The target is the CRISPR type III-B/RAMP module-associated protein Cmr5 from Eubacteriales.

Target sequence: MKQNQENKNLDSVICKIGYQIAEKILQKKEESVIEKALGVLNSDGVYAYYVYIKSKGVDNILLDEIADLMKYTDTKLTNKNYKQYFERLSNNLYDLLFFKGILEQTLTYARYHLKAREKNE

Starting binder: MLLRRFRGRSRKELKREARELLKEFEKELRNLGRSLINVLMLDDDDDDDDDDDDDDDDEEFRKFRIQQLKNLIKQFGDNAKDLREFLEELD

Structure prediction before any mutation:
């Protein structure tokens, strides 16, 4: 009880961030980015995801909104230095796979929220 | 290191968790291997999305992807080997 209930549990954080990403994607009309970012994450890994997000200039959607997930890895974000975070994460393979999994879930929820909105039109 | 995360764990718990982690590393190695083959052979950046044919950086990103995949395969491979040796020592 205590370890799952004194703070937000991870599943709840994933759902919340997924919803927040979906809202920002709709607001900024960046719907195609989520599919491509998820594809890069799945096939090429977390660091390639970071590089892709930087190259597309969507940091404010797909790095800033996911920063709360970084609280759940042993690797810690310092001073919003995402480059350092992902470099350090890549040297801790256990952390890297864990983060890949929770990031995949988060982006998948964002995608579900987007599809639900499209069907209700 | 994984062992530091699991201080105070019984030998049985350590073996179970190391086996689970080894399975995850082997799964990721298969995925990375398929990804590397796809990048090298098919150039499956798919023309129908056709948003990146205009971008000079597509080839630079492809080169980055290849190098990153090779690095990850080496890292996961070396660590899977270490996990197998660790499991043998627990026997």
């Amino acid at each position: 009880m205590k370890q799952n209930q004194e703070n937000k549990n991870l599943d709840s954080v994933i759902c919340k961030i997924g919803y927040q990403i979906a809202e920002k994607i709709l607001q900024k009309k960046e719907e195609s980015v989520i599919e491509k970012a998820l594809g890069v994450l799945n096939s090429d890994g977390v660091y390639a995801y970071y590089v892709y997000i930087k190259s597309k200039g969507v940091d404010n959607i797909l790095l800033d909104e996911i920063a709360d997930l970084m609280k759940y890895t042993d690797t810690k974000l310092t001073n919003k230095n995402y480059k350092q975070y992902f470099e350090r994460l890549s040297n801790n393979l256990y952390d890297l796979l864990f983060f890949k999994g929770i990031l995949e879930q988060t982006l998948t929820y964002a995608r579900y929220h987007l599809k639900a909105r499209e069907k209700n039109e | 290191m994984l062992l530091r995360r699991f201080r105070g764990r019984s030998r049985k718990e350590l073996k179970r968790e190391a086996r689970e982690l080894l399975k995850e590393f082997e799964k990721e190695l298969r995925n990375l291997g398929r990804s590397l083959i796809n990048v090298l052979m098919l150039d499956d950046d798919d023309d129908d999305d056709d948003d990146d044919d205009d971008d000079d950086d597509d080839e630079e990103f492809r080169k980055f992807r290849i190098q990153q995949l090779k690095n990850l395969i080496k890292q996961f491979g070396d660590n899977a080997k270490d996990l197998r040796e660790f499991l043998e020592e627990l026997d």

All structures and binding effects here are computed rather than measured, so they may be mistaken.

## Design 1: p.Gln75Glu + p.Phe76Trp

On the binder's second helix, Gln75 rests against target Leu93, and Phe76 covers target Leu93, Leu96 and Leu97. Introducing this pair sharply lowers predicted affinity. No reliable bound model emerges. Extra bulk or a new charge may suit this leucine patch poorly, but the mutations can't be separated.

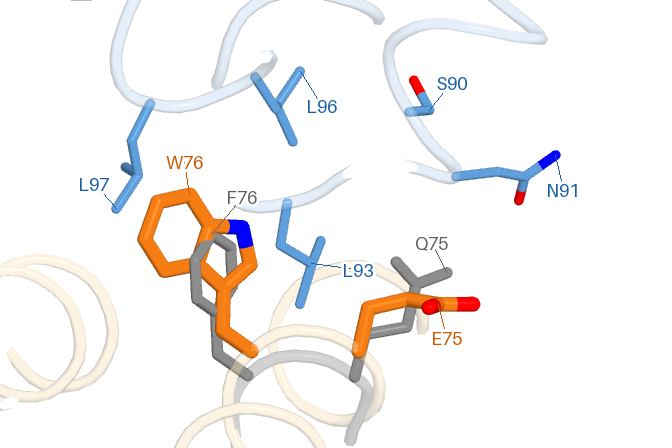
Binder p.Gln75Glu + p.Phe76Trp overlaid on the earlier pose, with old side chains gray, new ones orange, and target residues including Leu93, Leu96 and Leu97 blue. Each close-up shows one of several predicted models, with close polar atoms joined by dashes; a bond that most other predictions lack is treated as absent in the text.

## Design 2: p.Asn31His + p.Ser35Leu

On the binder's first helix, Asn31 and Ser35 hydrogen-bond to the backbone of target Asn42 and Ser43, respectively. These mutations severely compromise predicted affinity. The binder's placement becomes uncertain, but leucine has no hydroxyl to replace serine's, which may contribute.

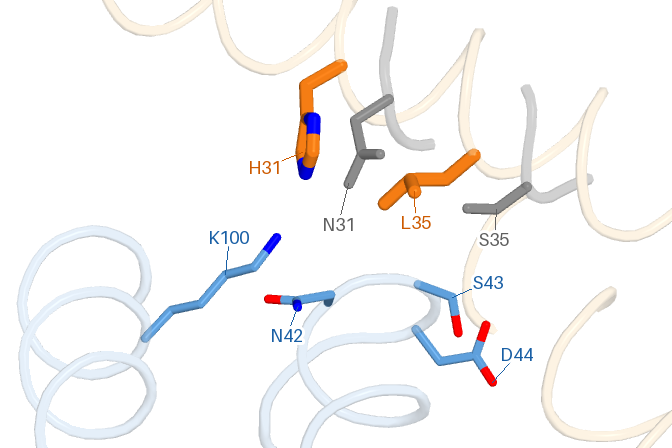
Binder p.Asn31His + p.Ser35Leu with target Asn42 and Ser43.

## Design 3: p.Leu2Ser + p.Arg65Tyr

Binder Leu2, in a loop, makes no lasting contact, while second-helix Arg65 forms a salt bridge with target Asp44. Should this pair be adopted, the target is expected to be held far more weakly. There is no trustworthy pose, though losing the positive charge opposite Asp44 is a plausible cause.

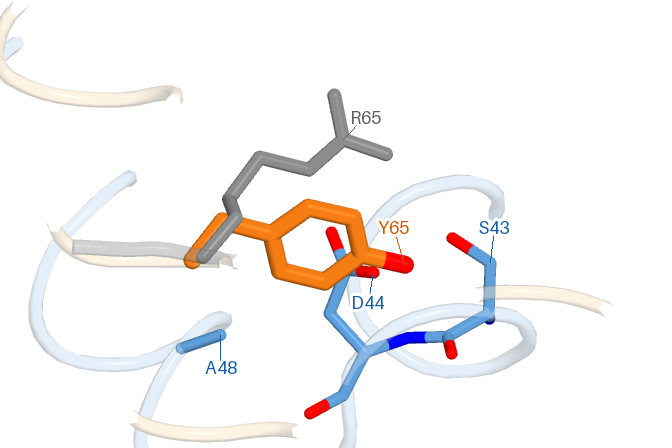
Binder p.Arg65Tyr overlaid on the earlier pose, with target Ser43, Asp44 and Ala48.

## Design 4: p.Asp55Pro + p.Phe61Trp

Asp55 starts the binder's second helix and grazes target Lys56, while binder Phe61 lies against target Val40, Val51 and Tyr52. The short version: better predicted binding, and this becomes the reference.

Both new residues keep the same partners. The larger indole may fill the hydrophobic surface better, and proline often suits a helix start, so either could be responsible.

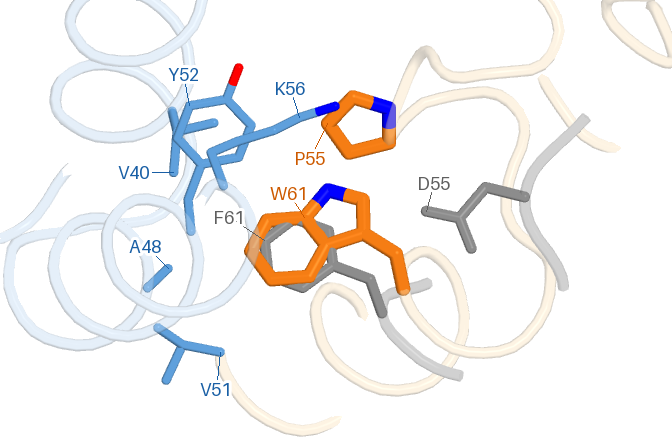
Binder p.Asp55Pro + p.Phe61Trp with target Val40, Val51, Tyr52 and Lys56.

## Design 5: p.Phe76Tyr + p.Asp82Glu

Binder Phe76 sits on the target's leucine patch, and Asp82, farther along the helix, has no regular partner. Basically, the pair pushes predicted binding steeply downward. The complex can't be modelled with confidence. A hydroxyl beside leucines may be costly in this particular binder, but Glu82 isn't cleared.

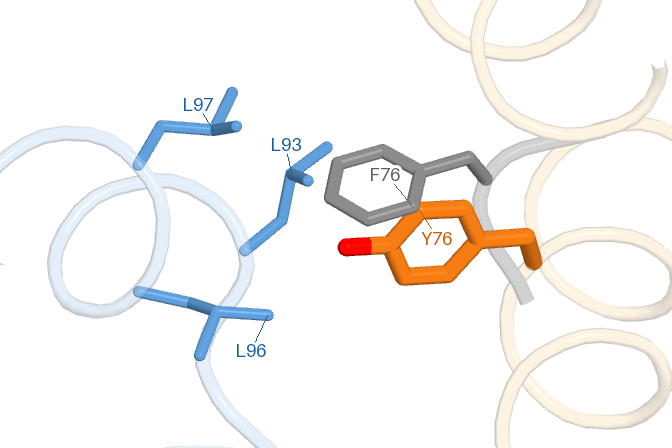
Binder p.Phe76Tyr with target Leu93, Leu96 and Leu97.

## Design 6: p.Arg5Pro + p.Leu69Asn

Binder loop residue Arg5 leans on target Tyr94, and second-helix Leu69 brushes target Ser43 and Asp44. Against the reference, this variant roughly ties on predicted affinity and isn't kept. Pro5 lets go of Tyr94, while Asn69 hydrogen-bonds to Asp44. The effects may cancel, or both may be small.

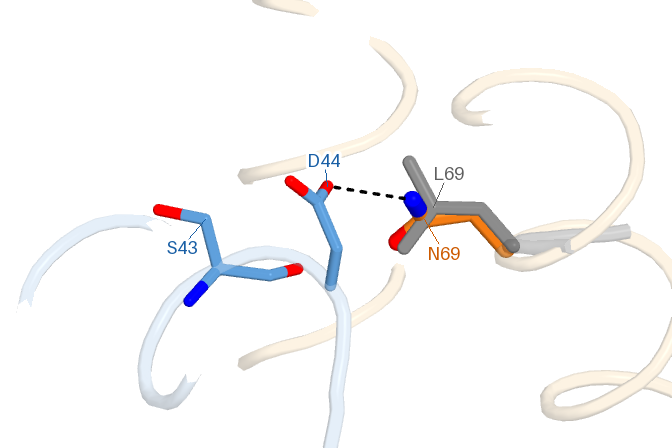
Binder p.Leu69Asn with target Ser43 and Asp44.

## Design 7: p.Arg5Gly + p.Phe76Tyr

Binder Arg5 meets target Tyr94, next to the leucines under binder Phe76. Introducing these mutations greatly lowers predicted affinity. Gly5 makes no stable contact, and Tyr76 retains only target Leu93. Since losing Arg5 is tolerated in design 6, suspicion falls on how tyrosine sits in this background, although glycine's flexibility could also matter.

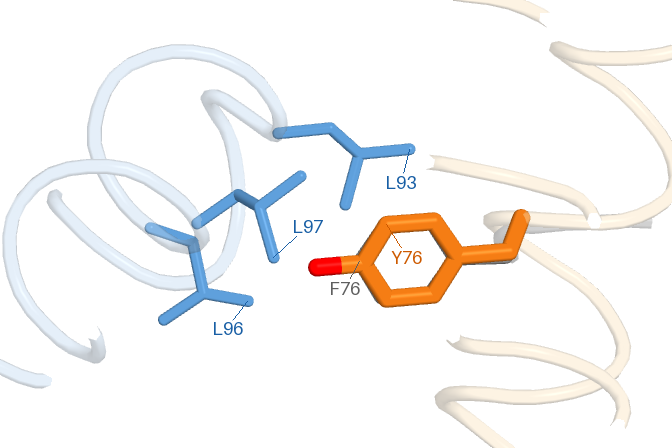
Binder p.Phe76Tyr beside target Leu93, Leu96 and Leu97.

## Design 8: p.Pro55Met + p.Gln68Arg

In the binder's second helix, Pro55 skims target Lys56 and Gln68 rests on target Tyr47. These mutations leave predicted affinity about level, so the reference stays. Met55 has no steady partner. Arg68 keeps Tyr47 and adds a hydrogen bond to target Ser90, with no evident net benefit.

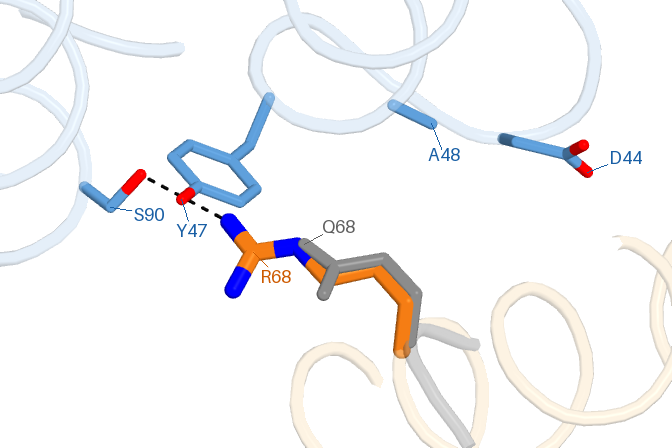
Binder p.Gln68Arg with target Tyr47 and Ser90.

## Design 9: p.Arg65Met + p.Gln75Lys

Binder Arg65 pairs with target Asp44, and binder Gln75 touches target Leu93. Should these mutations be adopted, the predicted hold on the target will be far weaker. No dependable pose results. As in design 3, a neutral residue at 65 accompanies a large loss, which points to the salt bridge without isolating it.

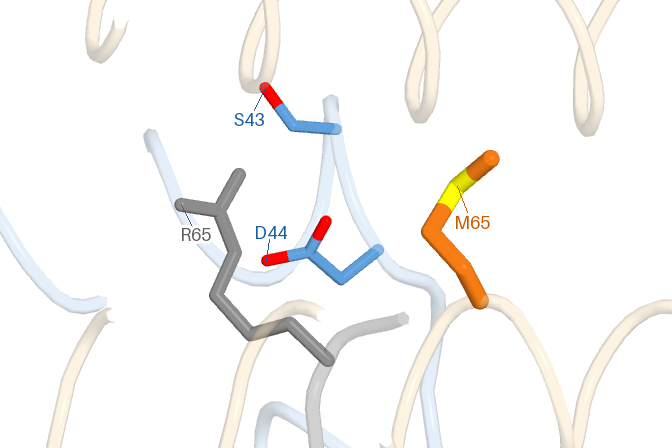
Binder p.Arg65Met overlaid on the earlier pose, with target Ser43 and Asp44.

## Design 10: p.Asp53Phe + p.Pro55Phe

Binder loop residue Asp53 hydrogen-bonds through its backbone to target Lys56, which binder Pro55 just reaches. In short, little change in binding is predicted, and the pair is left behind. Neither phenylalanine settles on the target. Pro55 again looks replaceable, hinting that Trp61 matters more in design 4.

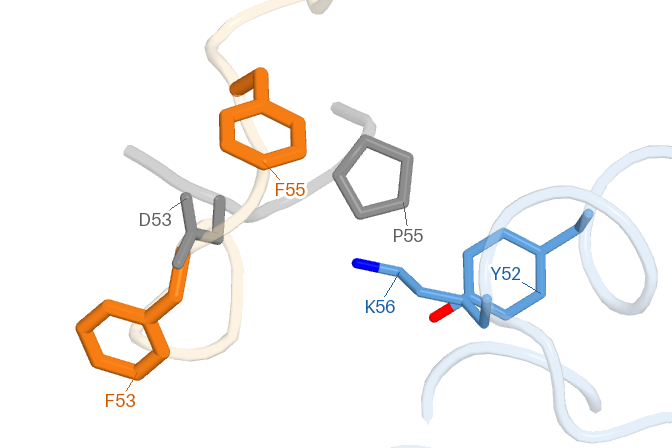
Binder p.Asp53Phe + p.Pro55Phe with target Tyr52 and Lys56.

## Design 11: p.Ser35His + p.Asp54Ala

Binder Ser35 nestles against target Ser43 and bonds to its backbone, while Asp54, in a binder loop, has no consistent contact. Basically, this pair drives computed binding far down. His35 still touches Ser43 but loses the hydrogen bond, and binder Gln68 leaves target Tyr47. The ring is probably too bulky for this close approach.

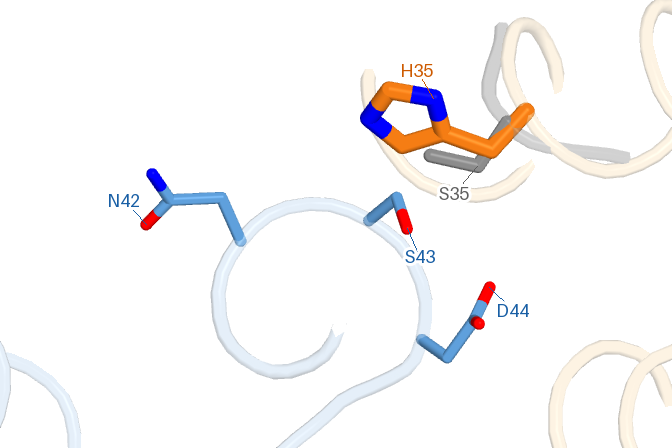
Binder p.Ser35His with target Asn42, Ser43 and Asp44.

## Design 12: p.Glu28Ala + p.Asp54Asn

Glu28, on the binder's first helix, lies against target Leu97 and forms a salt bridge with target Lys100. Binder Asp54 has no fixed partner. Against the reference, this variant loses heavily on predicted affinity. Its pose is unresolved, but alanine lacks glutamate's reach and charge, a likely cause. A role for Asp54 remains possible, since both designs replacing it fare badly.

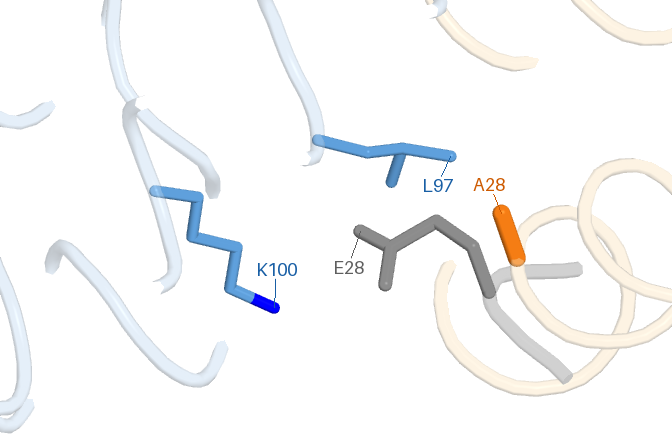
Binder p.Glu28Ala with target Leu97 and Lys100.

## Design 13: p.Phe25Thr + p.Asn79Trp

Binder Phe25, on the first helix, contacts target Leu93 and Leu97, while Asn79, on the second, contacts Leu93. Introducing the pair raises predicted affinity, making this the new reference.

Thr25 keeps only Leu93, but Trp79 spreads across target Asn91, Asn92, Leu93 and Leu96. Binder Leu21 and Glu28 gain packing against target Leu93 and Lys100, respectively, while binder Gln68 and Gln75 lose theirs against target Tyr47 and Leu93. The broad indole plausibly drives the gain, though the smaller Thr25 may help the helices settle.

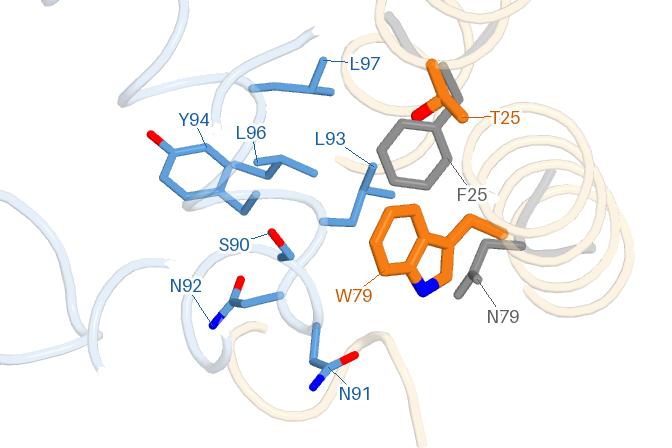
Binder p.Phe25Thr + p.Asn79Trp with target Asn91, Asn92, Leu93, Leu96 and Leu97.

## Design 14: p.Ser35Thr + p.Phe76Tyr

Binder Ser35 bonds to the backbone of target Ser43, and binder Phe76 covers the leucine patch. These mutations essentially spare predicted affinity, and the reference is unchanged.

Thr35 preserves the hydrogen bond, and Tyr76 reaches target Leu93, Leu96 and Leu97, although binder Arg65 loses its packing against target Asp44. Tyrosine's fate apparently depends on context: Thr25 and Trp79 may accommodate it, or its earlier companion mutations may explain those losses.

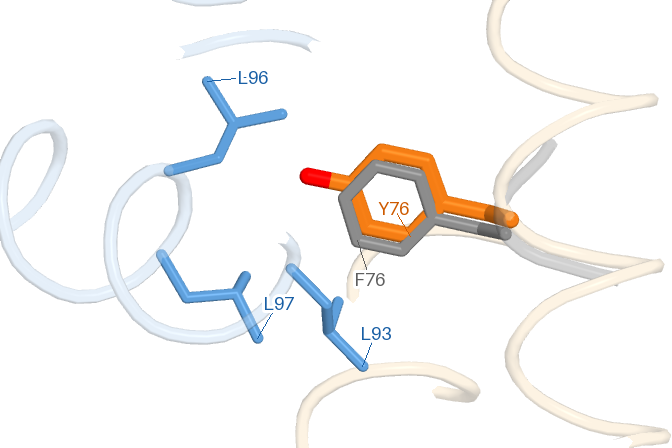
Binder p.Phe76Tyr alongside target Leu93, Leu96 and Leu97.

## Design 15: p.Glu24Phe + p.Leu83Gln

Binder Glu24, on the first helix, only grazes target Leu97, as second-helix Leu83 does target Leu93. Should both mutations be adopted, a much weaker grip is predicted. No convincing pose appears, and such light contacts don't explain the loss.

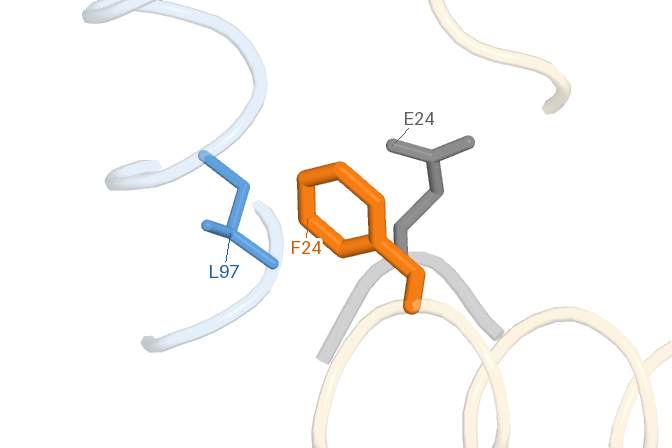
Binder p.Glu24Phe with target Leu97.

## Design 16: p.Leu32Gln + p.Phe76Leu

Leu32, on the binder's first helix, brushes target Ser43, while binder Phe76 spans the leucine patch. The short version: far worse predicted binding, so the pair is dropped.

Leu76 scarcely reaches target Leu93, and Gln32 makes only glancing contacts with target Asn42 through Gly45 and Lys100. Binder Thr25 also loses Leu93, and binder Trp79 loses target Asn92. Leucine may be too small to replace the ring, though polar Gln32 could share the blame.

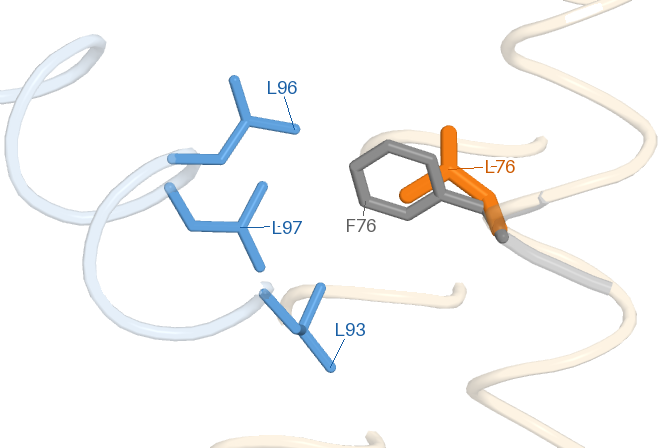
Binder p.Phe76Leu with target Leu93, Leu96 and Leu97.

## What the predictions favor

Design 13 is the overall best, carrying p.Phe25Thr + p.Asp55Pro + p.Phe61Trp + p.Asn79Trp. Its interface is confidently modelled, and it is predicted to bind far better than the start.

Final binder: MLLRRFRGRSRKELKREARELLKETEKELRNLGRSLINVLMLDDDDDDDDDDDDPDDDEEWRKFRIQQLKNLIKQFGDWAKDLREFLEELD

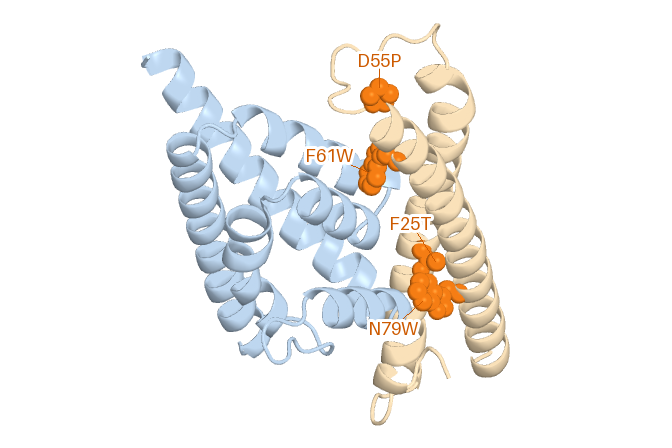
The final complex, with the target pale blue, the binder pale orange, and side chains that differ from the start as orange spheres.

The predictions favor aromatic cover on two hydrophobic target surfaces. Binder Trp61 and Phe64 share the one formed by Val40, Tyr47, Ala48, Val51 and Tyr52. Binder Phe76 and Trp79 cover the one around Leu93, Leu96 and Leu97, supported by binder Leu21 and Thr25. Phenylalanine is the safest choice at 76, with tyrosine tolerated in only one setting.

They also favor matched polar partners: an acidic binder residue at 28 for target Lys100, a basic one at 65 for target Asp44, and asparagine at 31 with serine or threonine at 35 for the target backbone at Asn42 and Ser43.

Because the mutations come in pairs, these preferences are inferences. On the binder, they argue against neutralizing 28 or 65, putting a bulky residue at 35, using leucine or tryptophan at 76, or assuming that lightly contacting positions such as 24 and 83 are free to change.